A lysine stands among nonpolar side chains on a helical face of the target, the type III-B CRISPR module-associated protein Cmr5 from Bacteroidaceae (the sequence may cover just one domain). The binder is a 65-residue miniprotein. All structures and outcomes here are computed predictions, not measurements.

Target sequence: MKIKNEYIQKAVEALTQSAIVVNEGYNSVFKGYISGLGASIIQAGLLPSVILYENSPSSRDDKGKVIDAIVYMLVHQFQYTGLKDTSLSNYIISEHLNGNEYKLLLDINEALVAIKLALRMFNSQED

Starting binder: MDIKKAAKEVLDDFVKNNDDYDYEKAKQAAAKFIQDQKEKGNPLSDDESHELLLIFLLLFLQAID

Predicted starting complex, target first:
């Protein structure tokens, strides 16, 4: 794997802080949620996809935790410090208006790749 | 050019020939495809190249086991 060591460390932190990984394990649905986000971005665009995930019902294994892990990576690895004060959807709107949405999307995807690869270090569990 | 179809073909070839999900190698494969098309007389615009790279990397994300 050619992802930088620093990205993997941050991805492990992101998984833990978002509560996707608990006790060295994660619900297998999260692999599907991550892949589904990628597919949704291709078909519907970044902003609608993030809104859908952000507004999914709160539960132990909800899609919103994927957004939380992305935000952690963007803040702590990619230095999007302004994201601490707003939702990811609002931040995307701001970056689109500033002409920076393409770069943000590439960084989101790199974060997602790191997160998905880091899941390989943990036990996949079915509910 | 159907950029989504091209991205999928680049991905299918990449995953056939690589088993380590190397993100930098994946980006290089997309760049090589773009250069190869230019050499064939089929240069992609900047917008097409951006879309190809983006869709390819999103498909790469989905391909990780």

That lysine, the target's Lys116, hydrogen-bonds to the binder's backbone at Leu61, Gln62 and Ile64. The binder's third helix runs across the target's Ile34, Ile41, Ile42, Leu105 and Val113, while Tyr23 on its second helix rests against the target's Glu110 and Val113. Each variant carries mutations in the incumbent, the best binder so far, and is compared with it.

## Variant 1: positions 20 and 21

With Asp20→Glu and Tyr21→Thr, the binder ranks level with the incumbent, which stays. Both loop residues originally just graze the target. Thr21 now rests on the target's Leu117 and Glu20 brushes its Arg120, suggesting a rim that tolerates some change.

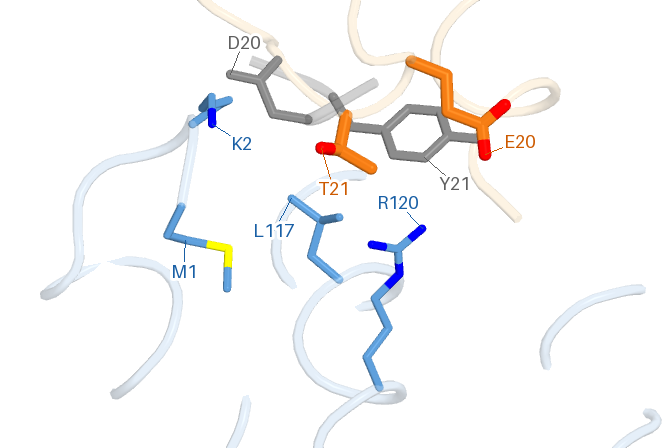
Asp20→Glu and Tyr21→Thr near the target's Met1, Leu117 and Arg120, with old side chains gray, new ones orange and target residues blue. Dashes in these pictures mark polar contacts in a single prediction; a bond that most other predictions lack is treated as absent in the text.

## Variant 2: positions 4 and 63

Lys4→Val with Ala63→Val scores far below the incumbent. The binder's Lys4 only skims the target's Ile42, and neither valine makes a lasting contact. Binder Gln62 loses its backbone bond to Lys116, but the contacts explain little. Valine, branched near the backbone, may sit poorly in these helices.

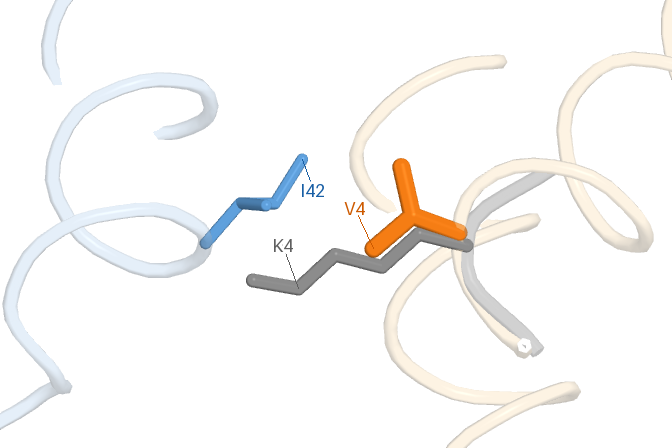
Lys4→Val beside the target's Ile42.

## Variant 3: positions 53 and 57

The pair Leu53→Met and Leu57→Ser ranks much lower. Met53 stays at the fringe of the target's Tyr102, and Ser57 hydrogen-bonds to its Asn109, as the backbone of Leu57 did. Binder Leu58 slips off Ile41 and Asn109 toward Gly38 and Ala39, so the helix may be seated less well.

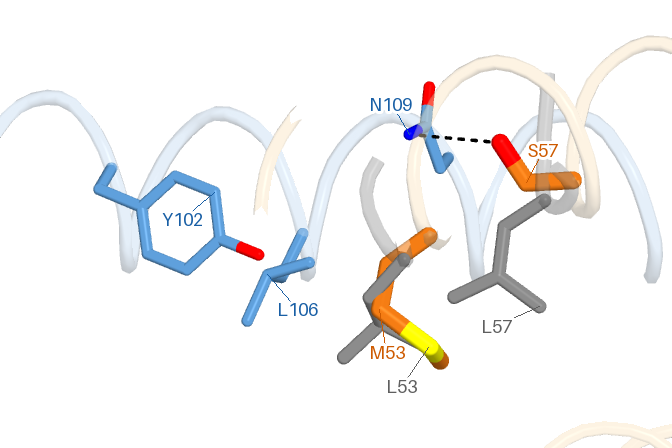
Leu53→Met and Leu57→Ser with the target's Tyr102, Leu106 and Asn109.

## Variant 4: positions 22 and 58

Asp22→Asn and Leu58→Met together score well below the incumbent. Met58 keeps the leucine's contacts with the target's Ile41, Ile42 and Asn109 and adds Gly38, while Asn22 merely brushes the target's Lys4. The contacts do not account for the drop, though methionine's flexibility could carry a cost.

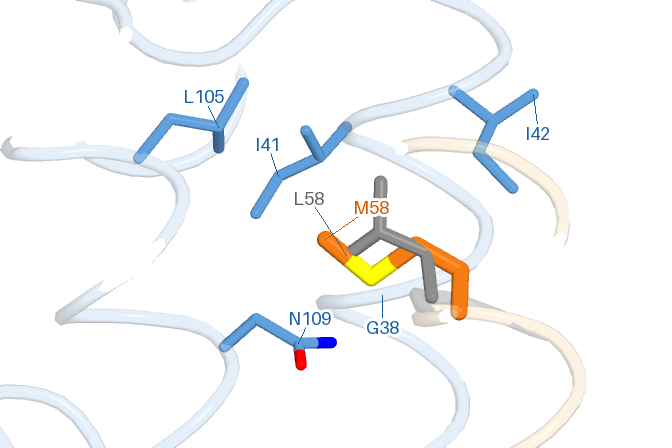
Leu58→Met among the target's Gly38, Ile41, Ile42, Leu105 and Asn109.

## Variant 5: positions 53 and 57

Combining Leu53→Arg with Leu57→Met ranks far lower. Arg53 finds no stable partner, and Met57 lies against the target's Asn109 and Glu110 without the former backbone bond to Asn109. Binder Gln62 also loses its bond to Lys116. Those losses may outweigh a new salt bridge from binder Lys27 to Glu110.

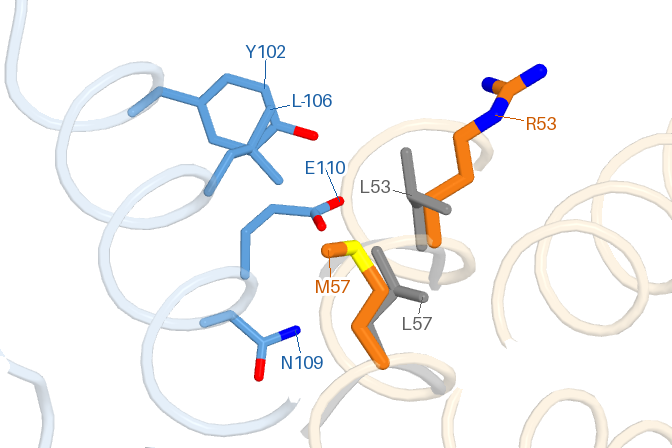
Leu53→Arg and Leu57→Met near the target's Tyr102, Leu106, Asn109 and Glu110.

## Variant 6: positions 54 and 64

Leu54→Arg plus Ile64→Phe scores far below the incumbent, and no reliable complex is predicted. Leu54 had covered the target's Leu105, and Ile64 its Val113, Lys116 and Leu117. A charge on the first nonpolar patch or a bulky ring on the second could be responsible.

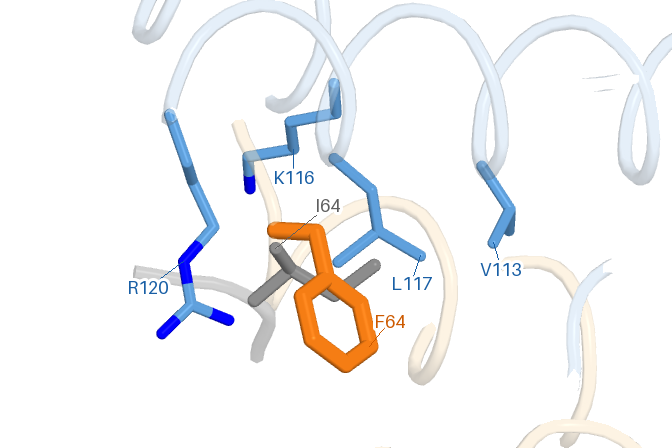
Ile64→Phe, laid onto the earlier design's pose, with the target's Val113, Lys116, Leu117 and Arg120.

## Variant 7: positions 23 and 62

A binder carrying Tyr23→Arg and Gln62→Glu ranks much lower. Arg23 forms a salt bridge with the target's Glu110 and a hydrogen bond to Asn109, but gives up the tyrosine's contact with Val113. Glu62 loses the glutamine's packing on Ser35 and Ala39 and its backbone bond to Lys116. Complementary charge apparently cannot replace close fit here.

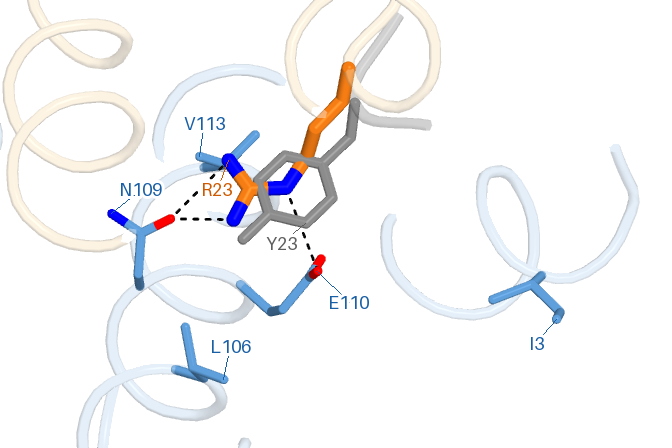
Tyr23→Arg facing the target's Asn109, Glu110 and Val113.

## Variant 8: positions 53 and 65

Leu53→Glu and Asp65→Glu leave the ranking about unchanged, and the incumbent stays. Glu53 gains a hydrogen bond to the target's Tyr102 while binder His50 loses one, perhaps an even exchange. Glu65, like the aspartate, only skirts the target's Lys31 and Arg120.

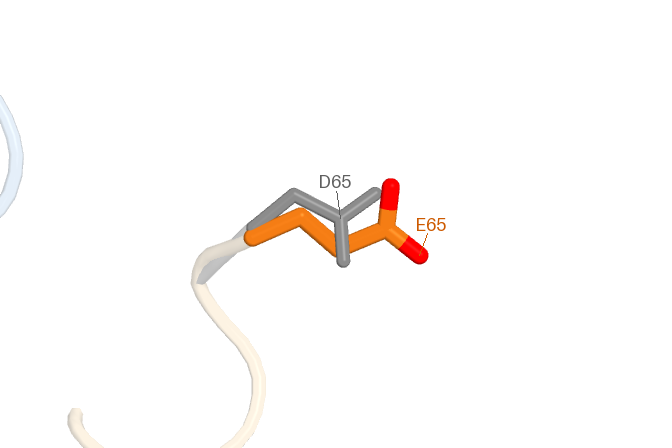
Asp65→Glu, with no target residue close enough to be drawn.

## Variant 9: positions 4 and 59

With Lys4→Arg and Leu59→Gln, the design scores below the incumbent. Arg4 has no persistent contact, and Gln59 only grazes the target's Ile42, where the leucine packed. Further along, binder Leu61 leaves Ile34 and Gln62 loses its bond to Lys116. This loosening may matter more than the local change.

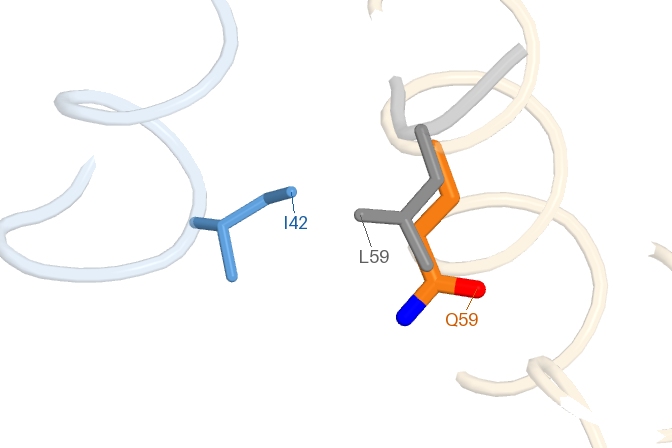
Leu59→Gln beside the target's Ile42.

## Variant 10: positions 23 and 50

Tyr23→Asn with His50→Trp ranks far lower, and the binder can no longer be placed with confidence. Tyr23 had covered the target's Glu110 and Val113, and His50 had packed against Tyr102 with a backbone bond to it. Asparagine may be too short, or tryptophan too large.

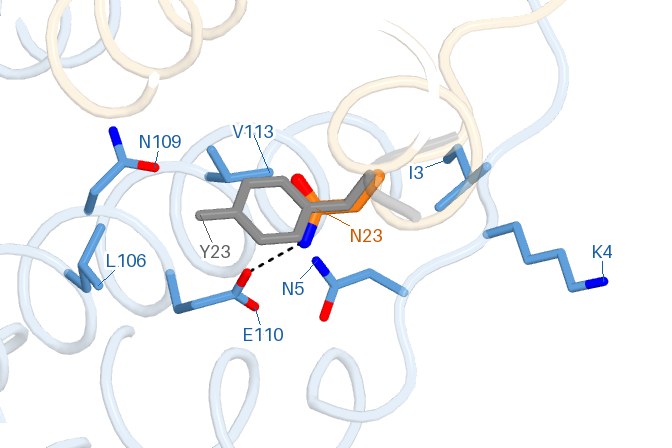
Tyr23→Asn near the target's Asn109, Glu110 and Val113.

## Variant 11: positions 58 and 65

Leu58→Phe and Asp65→Pro score above the incumbent, and both are carried forward. Phe58 retains the target's Ile41, Ile42 and Asn109 and extends to Leu105, while binder Leu53 and Leu54 gain contact with Leu106. Pro65 remains peripheral, near Lys31 and Arg120. A broad, rigid ring plausibly fills this nonpolar patch better, although the proline may also contribute.

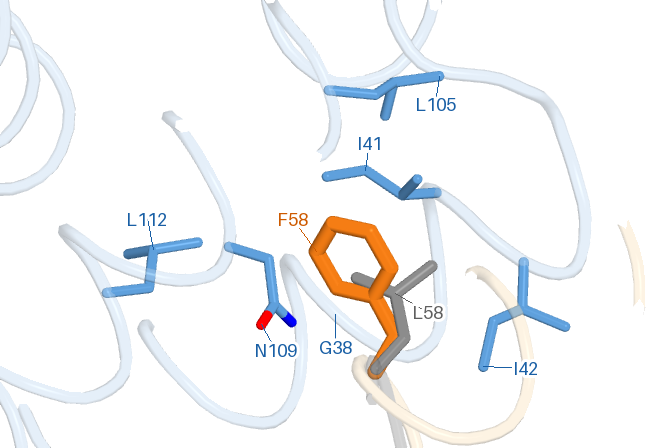
Leu58→Phe among the target's Gly38, Ile41, Ile42, Leu105 and Asn109.

## Variant 12: positions 60 and 65

Phe60→Asn together with Pro65→Leu ranks far below the new incumbent and yields no dependable binding mode. Phe60 had rested on the target's Val113, whereas Pro65 hardly met the target. Replacing a nonpolar ring with a small amide is a likely cause, but it is not tested alone.

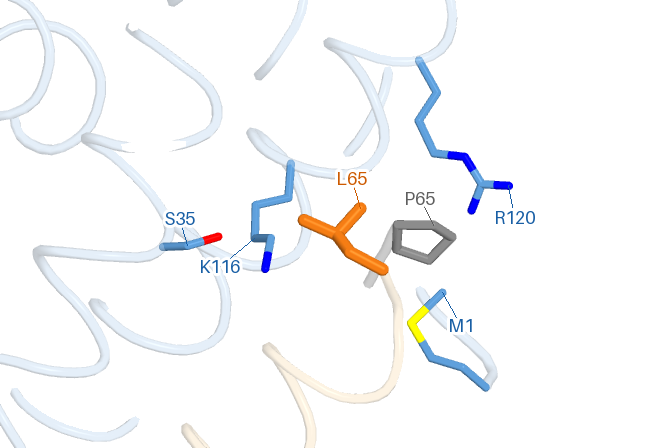
Pro65→Leu near the target's Ser35, Lys116 and Arg120.

## Variant 13: positions 58 and 61

The combination of Phe58→Leu and Leu61→His scores much lower, with no trustworthy placement. Leu58 gives up the ring's reach to the target's Leu105, yet the starting design docks with that leucine. Suspicion therefore falls on His61, a polar ring where leucine nestled among the target's Ile34, Leu112, Val113 and Lys116.

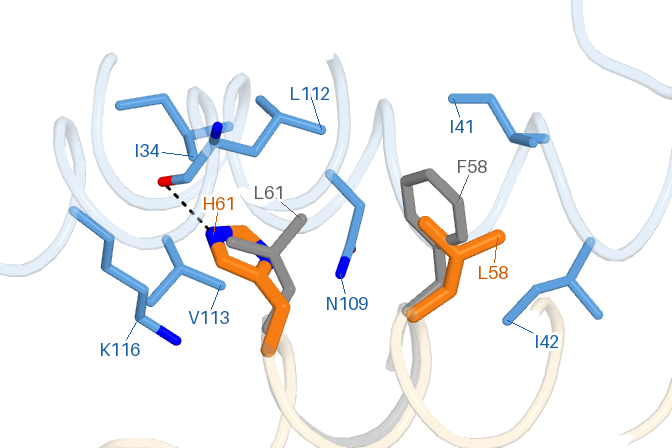
Phe58→Leu and Leu61→His with the target's Ile34, Ile41, Ile42, Leu112, Val113 and Lys116.

## Variant 14: positions 57 and 59

Leu57→Tyr and Leu59→Asp rank about even with the incumbent, so neither is kept. Tyr57 preserves the backbone bond to the target's Asn109 and takes over contact with Leu106 from binder Leu53 and Leu54. Asp59 leaves Ile42, and binder Lys27 pairs with Glu110. Either the packing at position 59 is dispensable or the gains offset its loss.

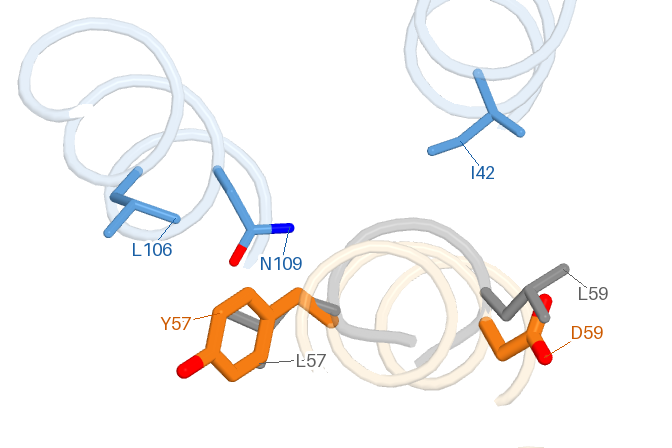
Leu57→Tyr and Leu59→Asp near the target's Ile42, Leu106 and Asn109.

## Variant 15: positions 61 and 64

Leu61→Ile with Ile64→Val scores far below the incumbent. Both residues keep their backbone bonds to the target's Lys116, but both lose Val113, and Ile61 also stops packing against the lysine. Since the side chains remain nonpolar, their shape and reach appear to matter.

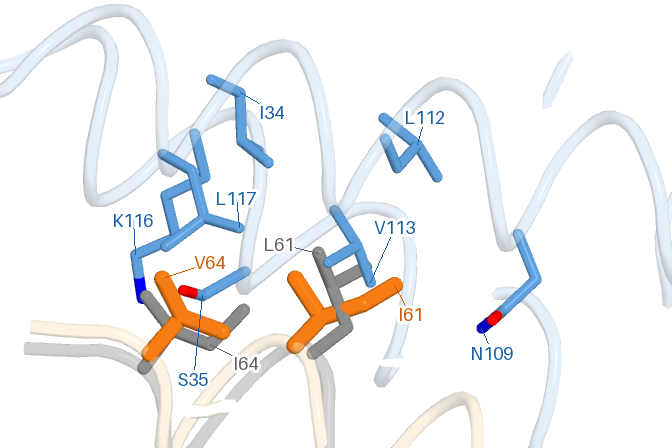
Leu61→Ile and Ile64→Val against the target's Ile34, Leu112, Val113, Lys116 and Leu117.

## Variant 16: positions 23 and 54

Tyr23→His and Leu54→Phe rank higher, and this variant becomes the incumbent. His23 keeps the tyrosine's hydrogen bond to the target's Asn109 and its packing on Glu110 and Val113, while adding a bond to Glu110 and packing on Asn109. Phe54 holds Leu105 and exchanges Tyr102 and Leu106 for Ile41 and Ile42, the patch that binder Phe58 also covers. A compact polar ring seems suited to the first site and a nonpolar ring to the second, but their shares cannot be separated.

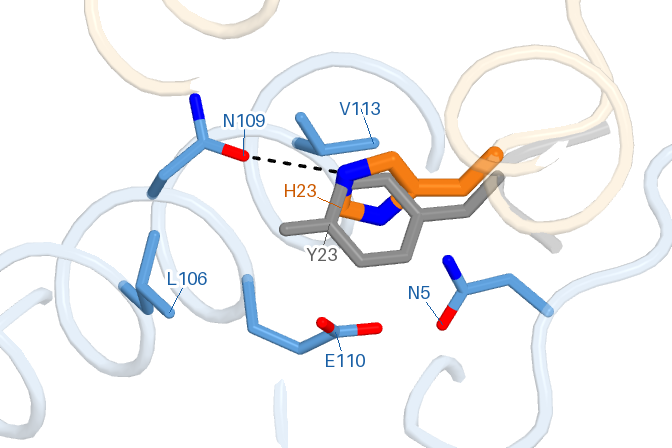
Tyr23→His beside the target's Leu106, Asn109, Glu110 and Val113.

## Variant 17: positions 23 and 65

Restoring two starting residues, through His23→Tyr and Pro65→Asp, ranks much lower. Tyr23 gains a backbone-to-backbone bond with the target's Lys2 but lacks the histidine's bond to Glu110. Asp65 loses the backbone bond that Pro65 makes to Arg120 in the incumbent. Both phenylalanines remain, so His23, Pro65 or both evidently contribute in this setting.

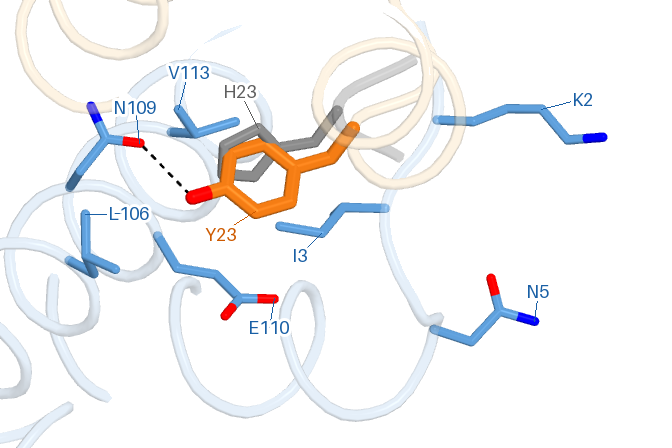
His23→Tyr with the target's Lys2, Asn109, Glu110 and Val113.

## Variant 18: positions 53 and 61

Leu53→Lys plus Leu61→Tyr scores well below the incumbent. Lys53 settles against the target's Tyr102. Tyr61 keeps the leucine's contacts, reaches Gly38 and hydrogen-bonds to the backbone of Ile34. However, binder Phe60 loses Val113, Gln62 loses Ser35 and Ile64 loses Leu117, as though the larger ring displaces its neighbors.

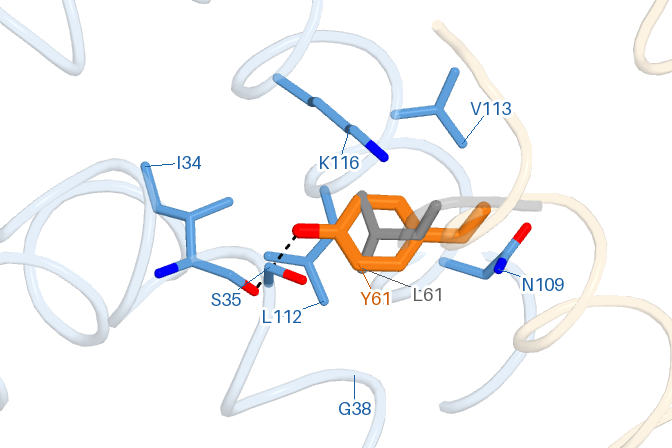
Leu61→Tyr among the target's Ile34, Gly38, Leu112, Val113 and Lys116.

## Variant 19: positions 27 and 62

With Lys27→His and Gln62→Val, the binder ranks lower. His27 abandons the lysine's salt bridge to the target's Glu110. Val62 keeps Ser35 and the backbone bond to Lys116 but trades Ala39 for Gly38, while binder Phe54 leaves Ile42 and Leu61 leaves Ile34. Either the lost charge pair or the looser packing could explain the decline.

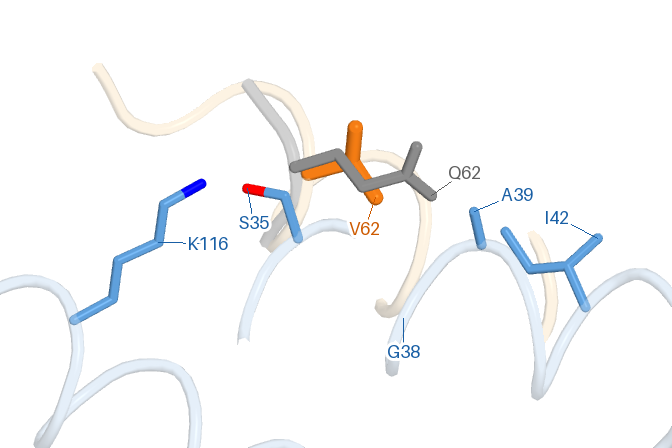
Gln62→Val near the target's Ser35, Gly38, Ala39 and Lys116.

## The resulting binder

Variant 16 is the best design overall. It carries Tyr23→His, Leu54→Phe, Leu58→Phe and Asp65→Pro, ranks above the starting binder and has a confidently predicted interface.

Final binder: MDIKKAAKEVLDDFVKNNDDYDHEKAKQAAAKFIQDQKEKGNPLSDDESHELLFIFLFLFLQAIP

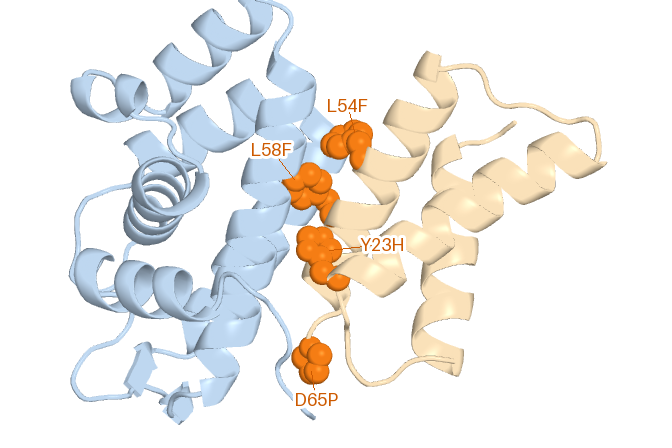
The whole final complex, with the target pale blue, the binder pale orange and side chains that differ from the start as orange spheres.

## What this target wants

The predictions favor a helix with closely fitted nonpolar side chains, although paired mutations make each individual preference an inference. Phenylalanines at binder positions 54 and 58 cover the target's Ile41, Ile42 and Leu105. Binder Leu61 fits among Ile34, Leu112, Val113 and Lys116, with Phe60 and Ile64 completing the cover of Val113. Every variant that replaces one of those last three binder residues ranks far lower, even with conservative mutations.

Around this core, the predictions favor histidine at binder position 23, bonding to the target's Asn109 and Glu110, and lysine at 27, pairing with Glu110. Glutamine at 62 lies over Ser35 and Ala39, and proline ends the chain near Arg120. The backbone bonds from position 57 to Asn109 and from positions 61, 62 and 64 to Lys116 are worth preserving. Binder positions 20, 21 and 59 show some tolerance.

The changes to avoid are polar or charged residues on the nonpolar core, extra bulk or altered shape at positions 61 and 64, and any new salt bridge or hydrogen bond that comes at the expense of neighboring packing.